# Substitutions in a minibinder against a cytoplasmic protein from Gammaproteobacteria

The target is a cytoplasmic protein from Gammaproteobacteria, or possibly one domain of it.

Target sequence: MNQQELLEAINQTMPFGKYKGRKLLDLPEPYLVWFHRQGFPDSKLGRQLALMYEVKLNGLEGMLRQGLKD

Starting minibinder sequence: SDEELLKVLKFAAKIAKEKASPEDKKAMQPFFKAVKKFEKGEITAVQALKALRKAVDKAEHGEAILGMIQILAAKLHGFNLNAHLEEAENQ

Every structure and binding outcome described here was computed, not measured.

## Step 1: N82D

With N82D, predicted affinity increased, and the variant became the baseline. In the binder's helix 5, Asn82 had rested against target Phe16 and hydrogen-bonded to the backbone of target Gly17. Aspartate, similar in shape but negatively charged, kept both interactions and added a salt bridge to target Lys20, a plausible source of the gain.

Elsewhere, binder Lys19 gained a hydrogen bond to the backbone of target Gln38, binder Lys75 formed a salt bridge with target Asp42, and binder Met68 lost contact with target Pro41.

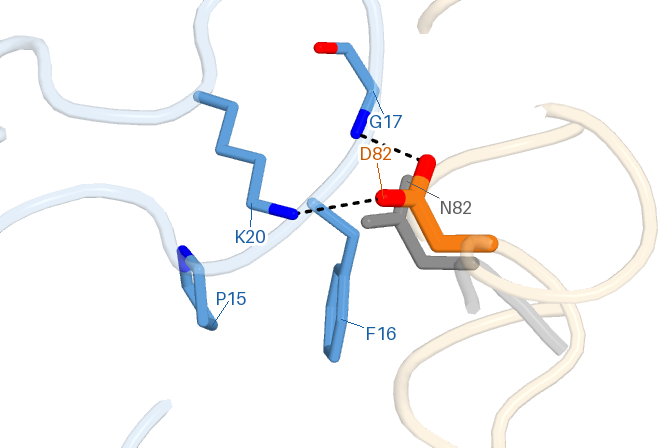
N82D near target Phe16, Gly17 and Lys20, with the old side chain in gray, the new one in orange and target residues in blue. Only one of the repeated predictions is pictured each time, with dashes for its possible hydrogen bonds; a bond that most other predictions lack is treated as absent in the text.

## Step 2: E63Y + K75R

E63Y + K75R scored far below the baseline in silico and was dropped. Both positions lie in the binder's helix 4. Glu63 had lain against target Lys18 and hydrogen-bonded to its backbone, while Lys75 had made a backbone hydrogen bond and a salt bridge with target Asp42.

The variant could not be placed reliably on the target, leaving its contacts unknown. Arginine preserves a positive charge, whereas tyrosine replaces an acid with a bulky ring, so E63Y seemed the likelier cause.

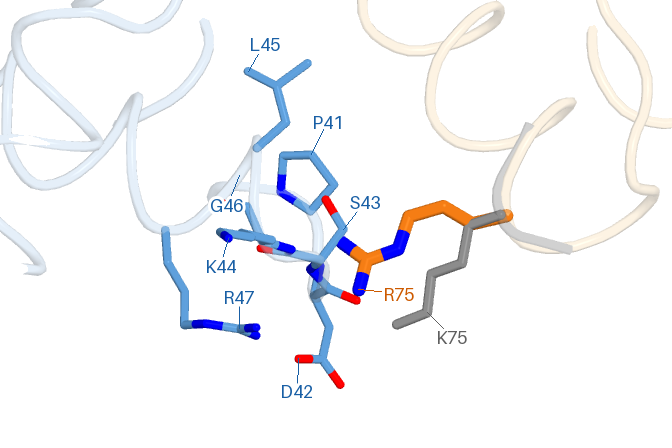
K75R near target Pro41, Asp42 and Ser43, with the variant overlaid on the earlier design's pose.

## Step 3: E63K + I71K

The E63K + I71K variant was expected to be a much weaker binder and was not kept. Its binding mode was unresolved. In helix 4, binder Ile71 had nestled among target Phe16, Phe35, Pro41 and Leu45, hydrophobic surroundings in which a lysine's charge would be costly to bury. E63K also reversed the charge beside target Lys18. Either substitution could have been responsible.

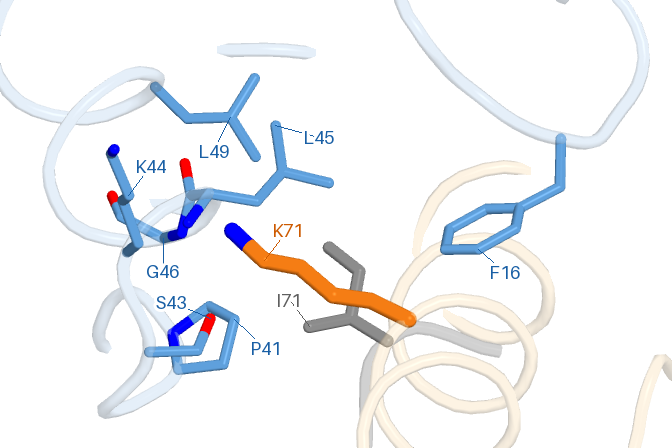
I71K near target Phe16, Pro41 and Leu45, superimposed on the earlier design's pose.

## Step 4: I65L + I71L

I65L + I71L was predicted to be very harmful, so the baseline stood. No dependable complex emerged. Binder Ile65, also in helix 4, had leaned on target Trp34, and Ile71 had occupied the patch around target Phe16 and Phe35. Leucine is about as hydrophobic as isoleucine but branches one carbon farther from the backbone, suggesting that shape mattered at one or both sites.

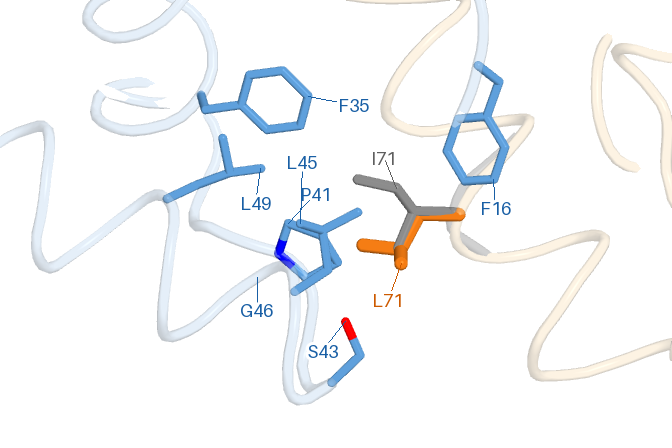
I71L near target Phe16, Phe35, Pro41 and Leu45, shown in the earlier design's pose.

## Step 5: Q70E + D82G

Q70E + D82G left predicted affinity about the same and was not adopted. At position 70 in the binder's helix 4, glutamate lay against target Phe16 as glutamine had. Gly82 only grazed that ring, and the links to target Gly17 and Lys20 disappeared. Those links may have been less important than step 1 implied, or Q70E may have compensated for their loss.

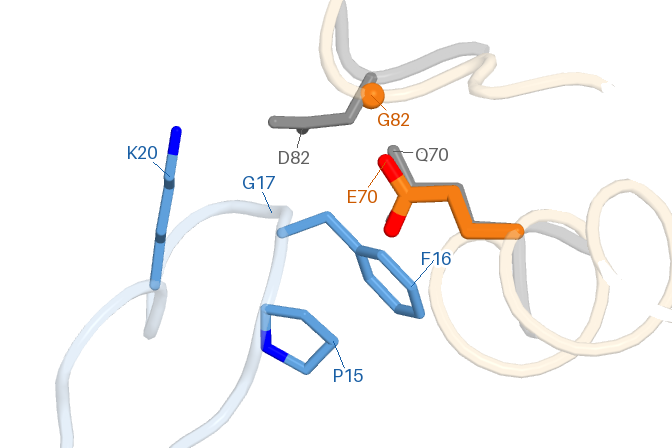
Q70E and D82G with target Phe16, Gly17 and Lys20.

## Step 6: I65M + K75R

I65M + K75R outperformed the baseline in silico, and both substitutions were carried forward. Binder Met65 kept the contact with target Trp34, and its flexible, unbranched chain may have fitted the ring better. Binder Arg75 retained the hydrogen bond to the backbone of target Asp42 and touched Ser43, but lacked lysine's salt bridge. Binder Glu63 also gained contact with target Tyr19.

Neither substitution could be credited alone. Arginine's tolerance here did, however, strengthen the suspicion against E63Y in step 2.

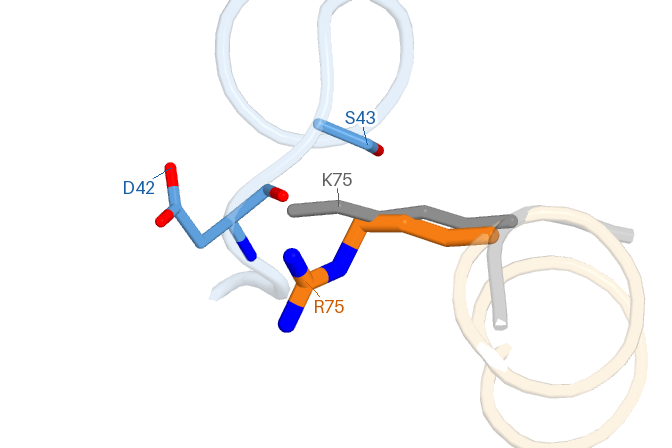
K75R beside target Asp42 and Ser43.

## Step 7: M65Y + Q70I

Predicted affinity fell sharply with M65Y + Q70I, and the pair was discarded. Binder Met65 and Gln70 had contacted target Trp34 and Phe16, respectively, but the variant's position on the target was uncertain. A rigid tyrosine ring may have crowded the tryptophan, or branched, nonpolar isoleucine may have been a poor replacement for glutamine. Adding hydrophobic bulk beside aromatic residues did not guarantee a fit.

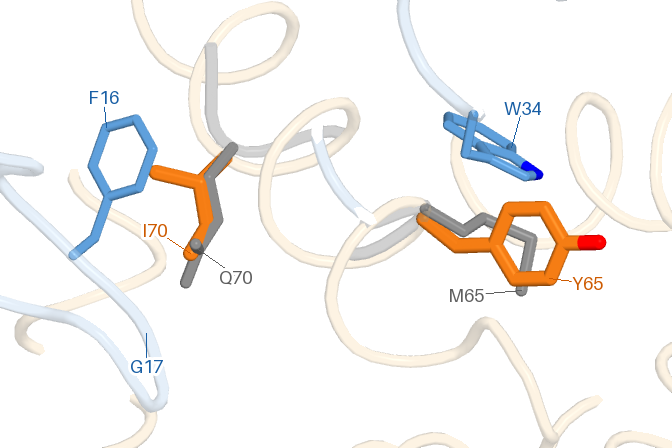
M65Y and Q70I with target Trp34, Phe16 and Gly17, overlaid on the earlier design's pose.

## Step 8: E63M + A64Y

E63M + A64Y underperformed badly in silico and was set aside, with no trustworthy model of the complex. In helix 4, binder Ala64 had sat against target Tyr31 and Trp34, where there was probably too little room for another ring. Methionine also removed the charge of binder Glu63, which had contacted target Lys18 and Tyr19. The two effects could not be separated.

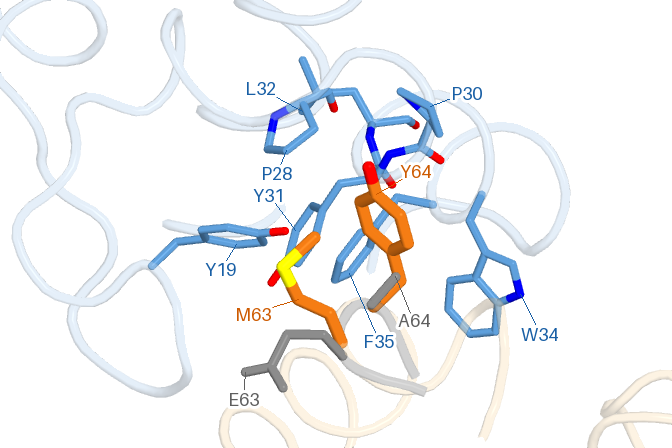
E63M and A64Y near target Tyr19, Tyr31, Trp34 and Phe35, placed in the earlier design's pose.

## Step 9: H61N + H84Q

The H61N + H84Q variant was expected to be a stronger binder and became the baseline. In the binder loop before helix 4, Asn61 touched target Trp34 just as histidine had. Position 84, in the binder's helix 5, made no persistent target contact before or after. The contacts did not explain the gain, although asparagine's ease in adopting loop conformations may have contributed.

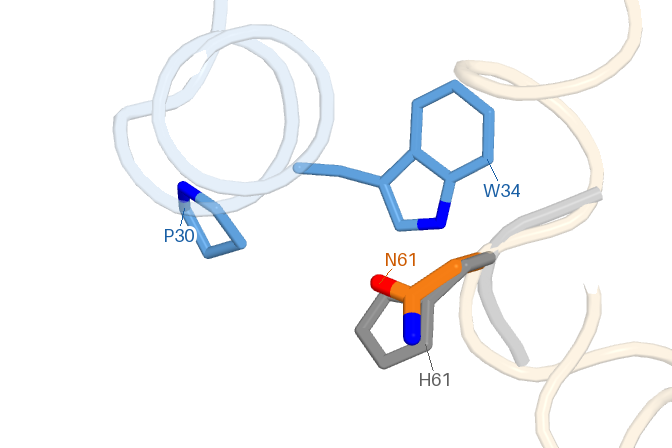
H61N with target Pro30 and Trp34.

## Step 10: M65L + D82E

M65L + D82E scored well below the baseline in the predictions and was rejected. Binder Leu65 still touched target Trp34. Binder Glu82 kept the Phe16 contact and the Gly17 backbone hydrogen bond on the target, but now lay against Lys20 without forming a salt bridge.

The longer acid may have fitted poorly, yet losing that bridge had been tolerated in step 5. Leucine at position 65 had also featured in the large drop at step 4, making it a suspect, though it was never tested alone.

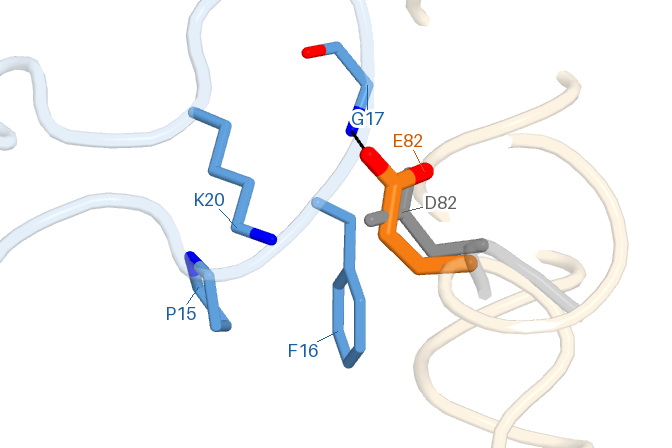
D82E next to target Phe16, Gly17 and Lys20.

## Step 11: L72M + R75I

For L72M + R75I, predicted affinity decreased steeply, and the baseline was retained. In helix 4, binder Leu72 had only brushed target Pro41, while Arg75 had rested on target Asp42. The variant had no well-defined placement. A short, hydrophobic isoleucine seemed ill suited to an acidic loop residue, but an effect of methionine could not be excluded.

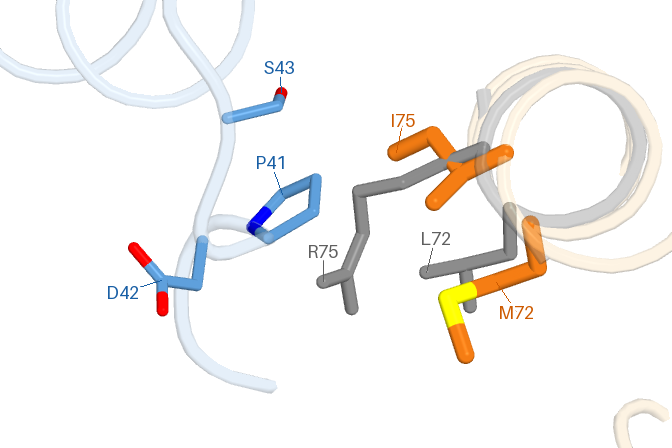
L72M and R75I near target Pro41, Asp42 and Ser43, superimposed on the earlier design's pose.

## Step 12: K19E

K19E was predicted to be strongly harmful and was not kept. From the binder's helix 1, Lys19 had reached target Trp34 and Gln38. Glutamate touched only Gln38, and binder Glu63 lost a contact it had by then made with target Tyr31. Lysine's long chain and positive charge both suit the electron-rich face of a tryptophan, which could explain why a shorter, negative side chain fared so poorly.

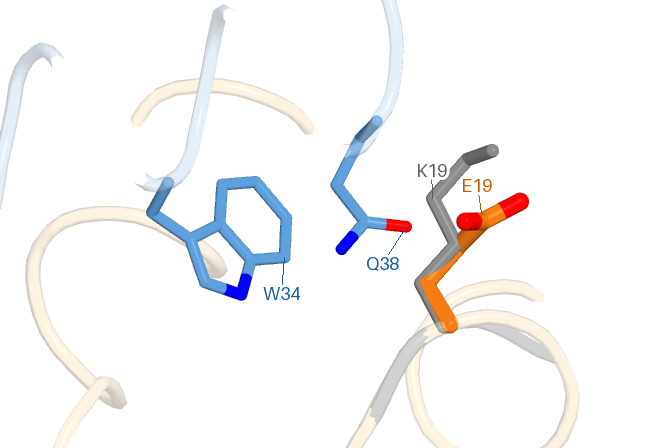
K19E with target Trp34 and Gln38.

## Step 13: A83K

A83K was predicted to be harmless but no improvement, so the baseline stayed. Neither alanine nor lysine made lasting contact with the target from this position in the binder's helix 5. The added length and charge were probably accommodated in solvent.

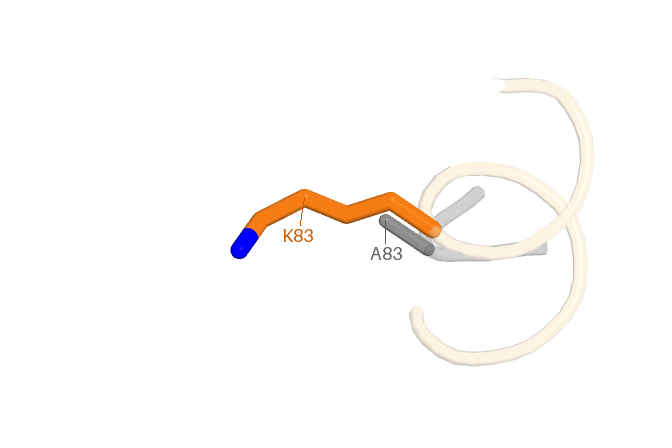
A83K, with no target residue close enough to be drawn.

## Step 14: Q70N + L76D

Q70N + L76D scored above the baseline in silico and replaced it. Binder Asn70 maintained the contact with target Phe16 using a shorter amide side chain. At position 76 in the binder's helix 4, neither leucine nor aspartate engaged the target consistently. No new contact accounted for the gain, which could have come from a neater fit at position 70 or an indirect effect of position 76.

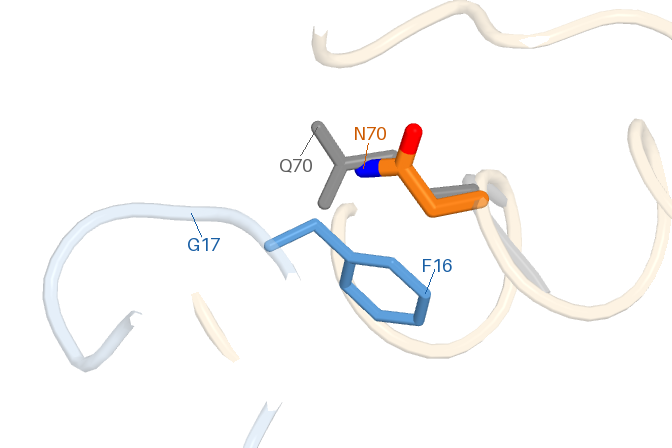
Q70N beside target Phe16 and Gly17.

## Step 15: N70P

With N70P, the design was expected to be a far weaker binder, and asparagine was retained. Binder Asn70 had touched target Phe16, but the proline variant could not be docked with confidence. Proline lacks the backbone NH needed for helical hydrogen bonding, so it probably distorted helix 4, which carried most of the interface.

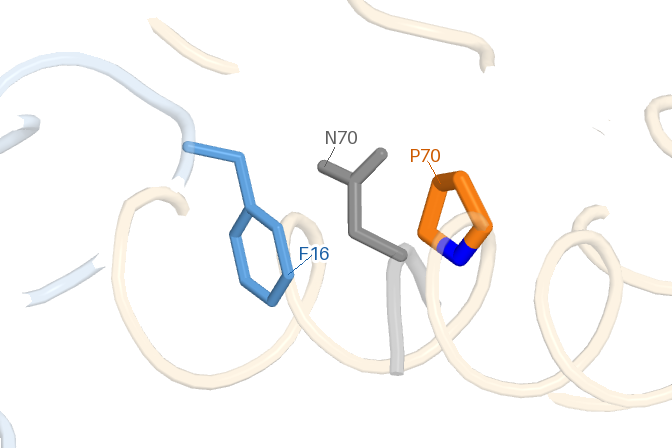
N70P near target Phe16, overlaid on the earlier design's pose.

## Step 16: E86N

Predicted affinity was essentially unchanged by E86N, which was not carried forward. In the binder's helix 5, Glu86 had formed a salt bridge with target Lys20, whereas the shorter, neutral asparagine scarcely reached it. The bridge apparently contributed little, perhaps because binder Asp82 already paired with the same lysine.

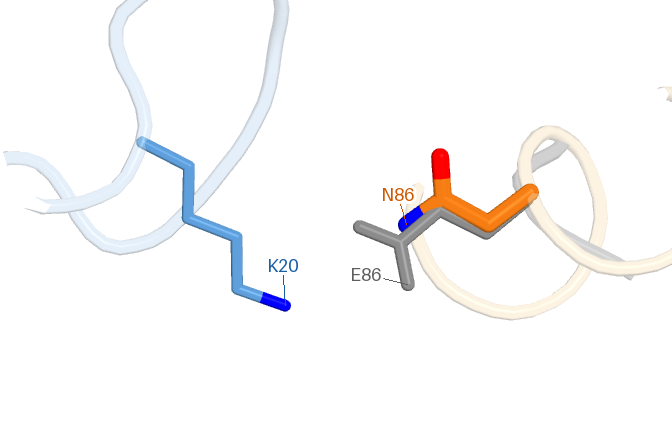
E86N with target Lys20.

## Step 17: A64E + G67L

A64E + G67L underperformed the baseline by a wide margin in silico and was dropped. Binder Glu64 touched target Tyr31 and Trp34 but lost alanine's contact with Phe35. Also in helix 4, Leu67 pressed against target Met14, Phe16, Tyr31 and Phe35, which glycine had merely skimmed.

Binder Lys19 gained a hydrogen bond to the backbone of target Gln38, but binder Glu63 lost its hydrogen bond to the backbone of target Lys18 and its contacts with Tyr19 and Tyr31. The larger side chains may have shifted the helix, or the new charge may have been costly among aromatic rings.

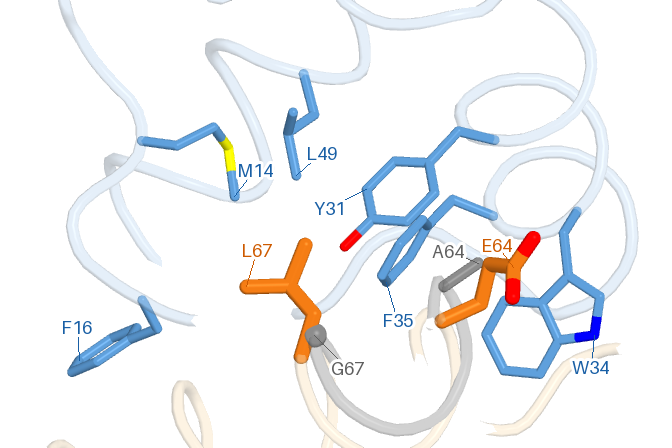
A64E and G67L with target Met14, Phe16, Tyr31, Trp34 and Phe35.

## The final design

The best design came from step 14 and carried H61N + I65M + Q70N + K75R + L76D + N82D + H84Q. It was expected to be a much stronger binder than the starting design, and its interface was predicted with confidence.

Final sequence: SDEELLKVLKFAAKIAKEKASPEDKKAMQPFFKAVKKFEKGEITAVQALKALRKAVDKAENGEAMLGMINILAARDHGFNLDAQLEEAENQ

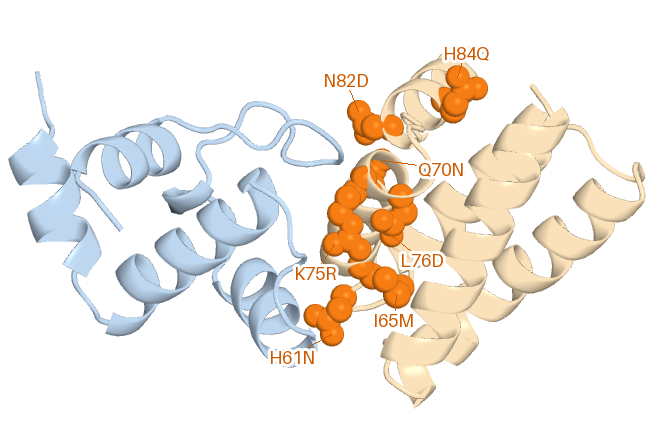
The final complex, with the target in pale blue, the binder in pale orange and side chains that differ from the start as orange spheres.

## What this target wants from a binder

The predictions favored an intact helix 4 laid across the target's aromatic surface. Binder Ile71 met target Phe16, Phe35, Pro41 and Leu45, while binder Met68 covered Trp34 and Phe35. Small residues appeared to suit binder positions 64 and 67, and a polar side chain suited position 70. Around target Trp34, the best design used Met65, Asn61 and Lys19, with direct support for the lysine from a single substitution.

At the edges, the predictions favored binder Glu63 by target Lys18, lysine or arginine at binder position 75 by target Asp42, and binder Asp82 by target Gly17 and Lys20. Binder positions 83 and 86 tolerated the changes tried.

The clearest things to avoid were glutamate at binder position 19 and proline at 70. Paired substitutions also cautioned, less conclusively, against replacing Glu63 or Ile71, enlarging Ala64 or Gly67, and placing leucine or tyrosine at 65, isoleucine at 70 or 75, or glutamate at 82.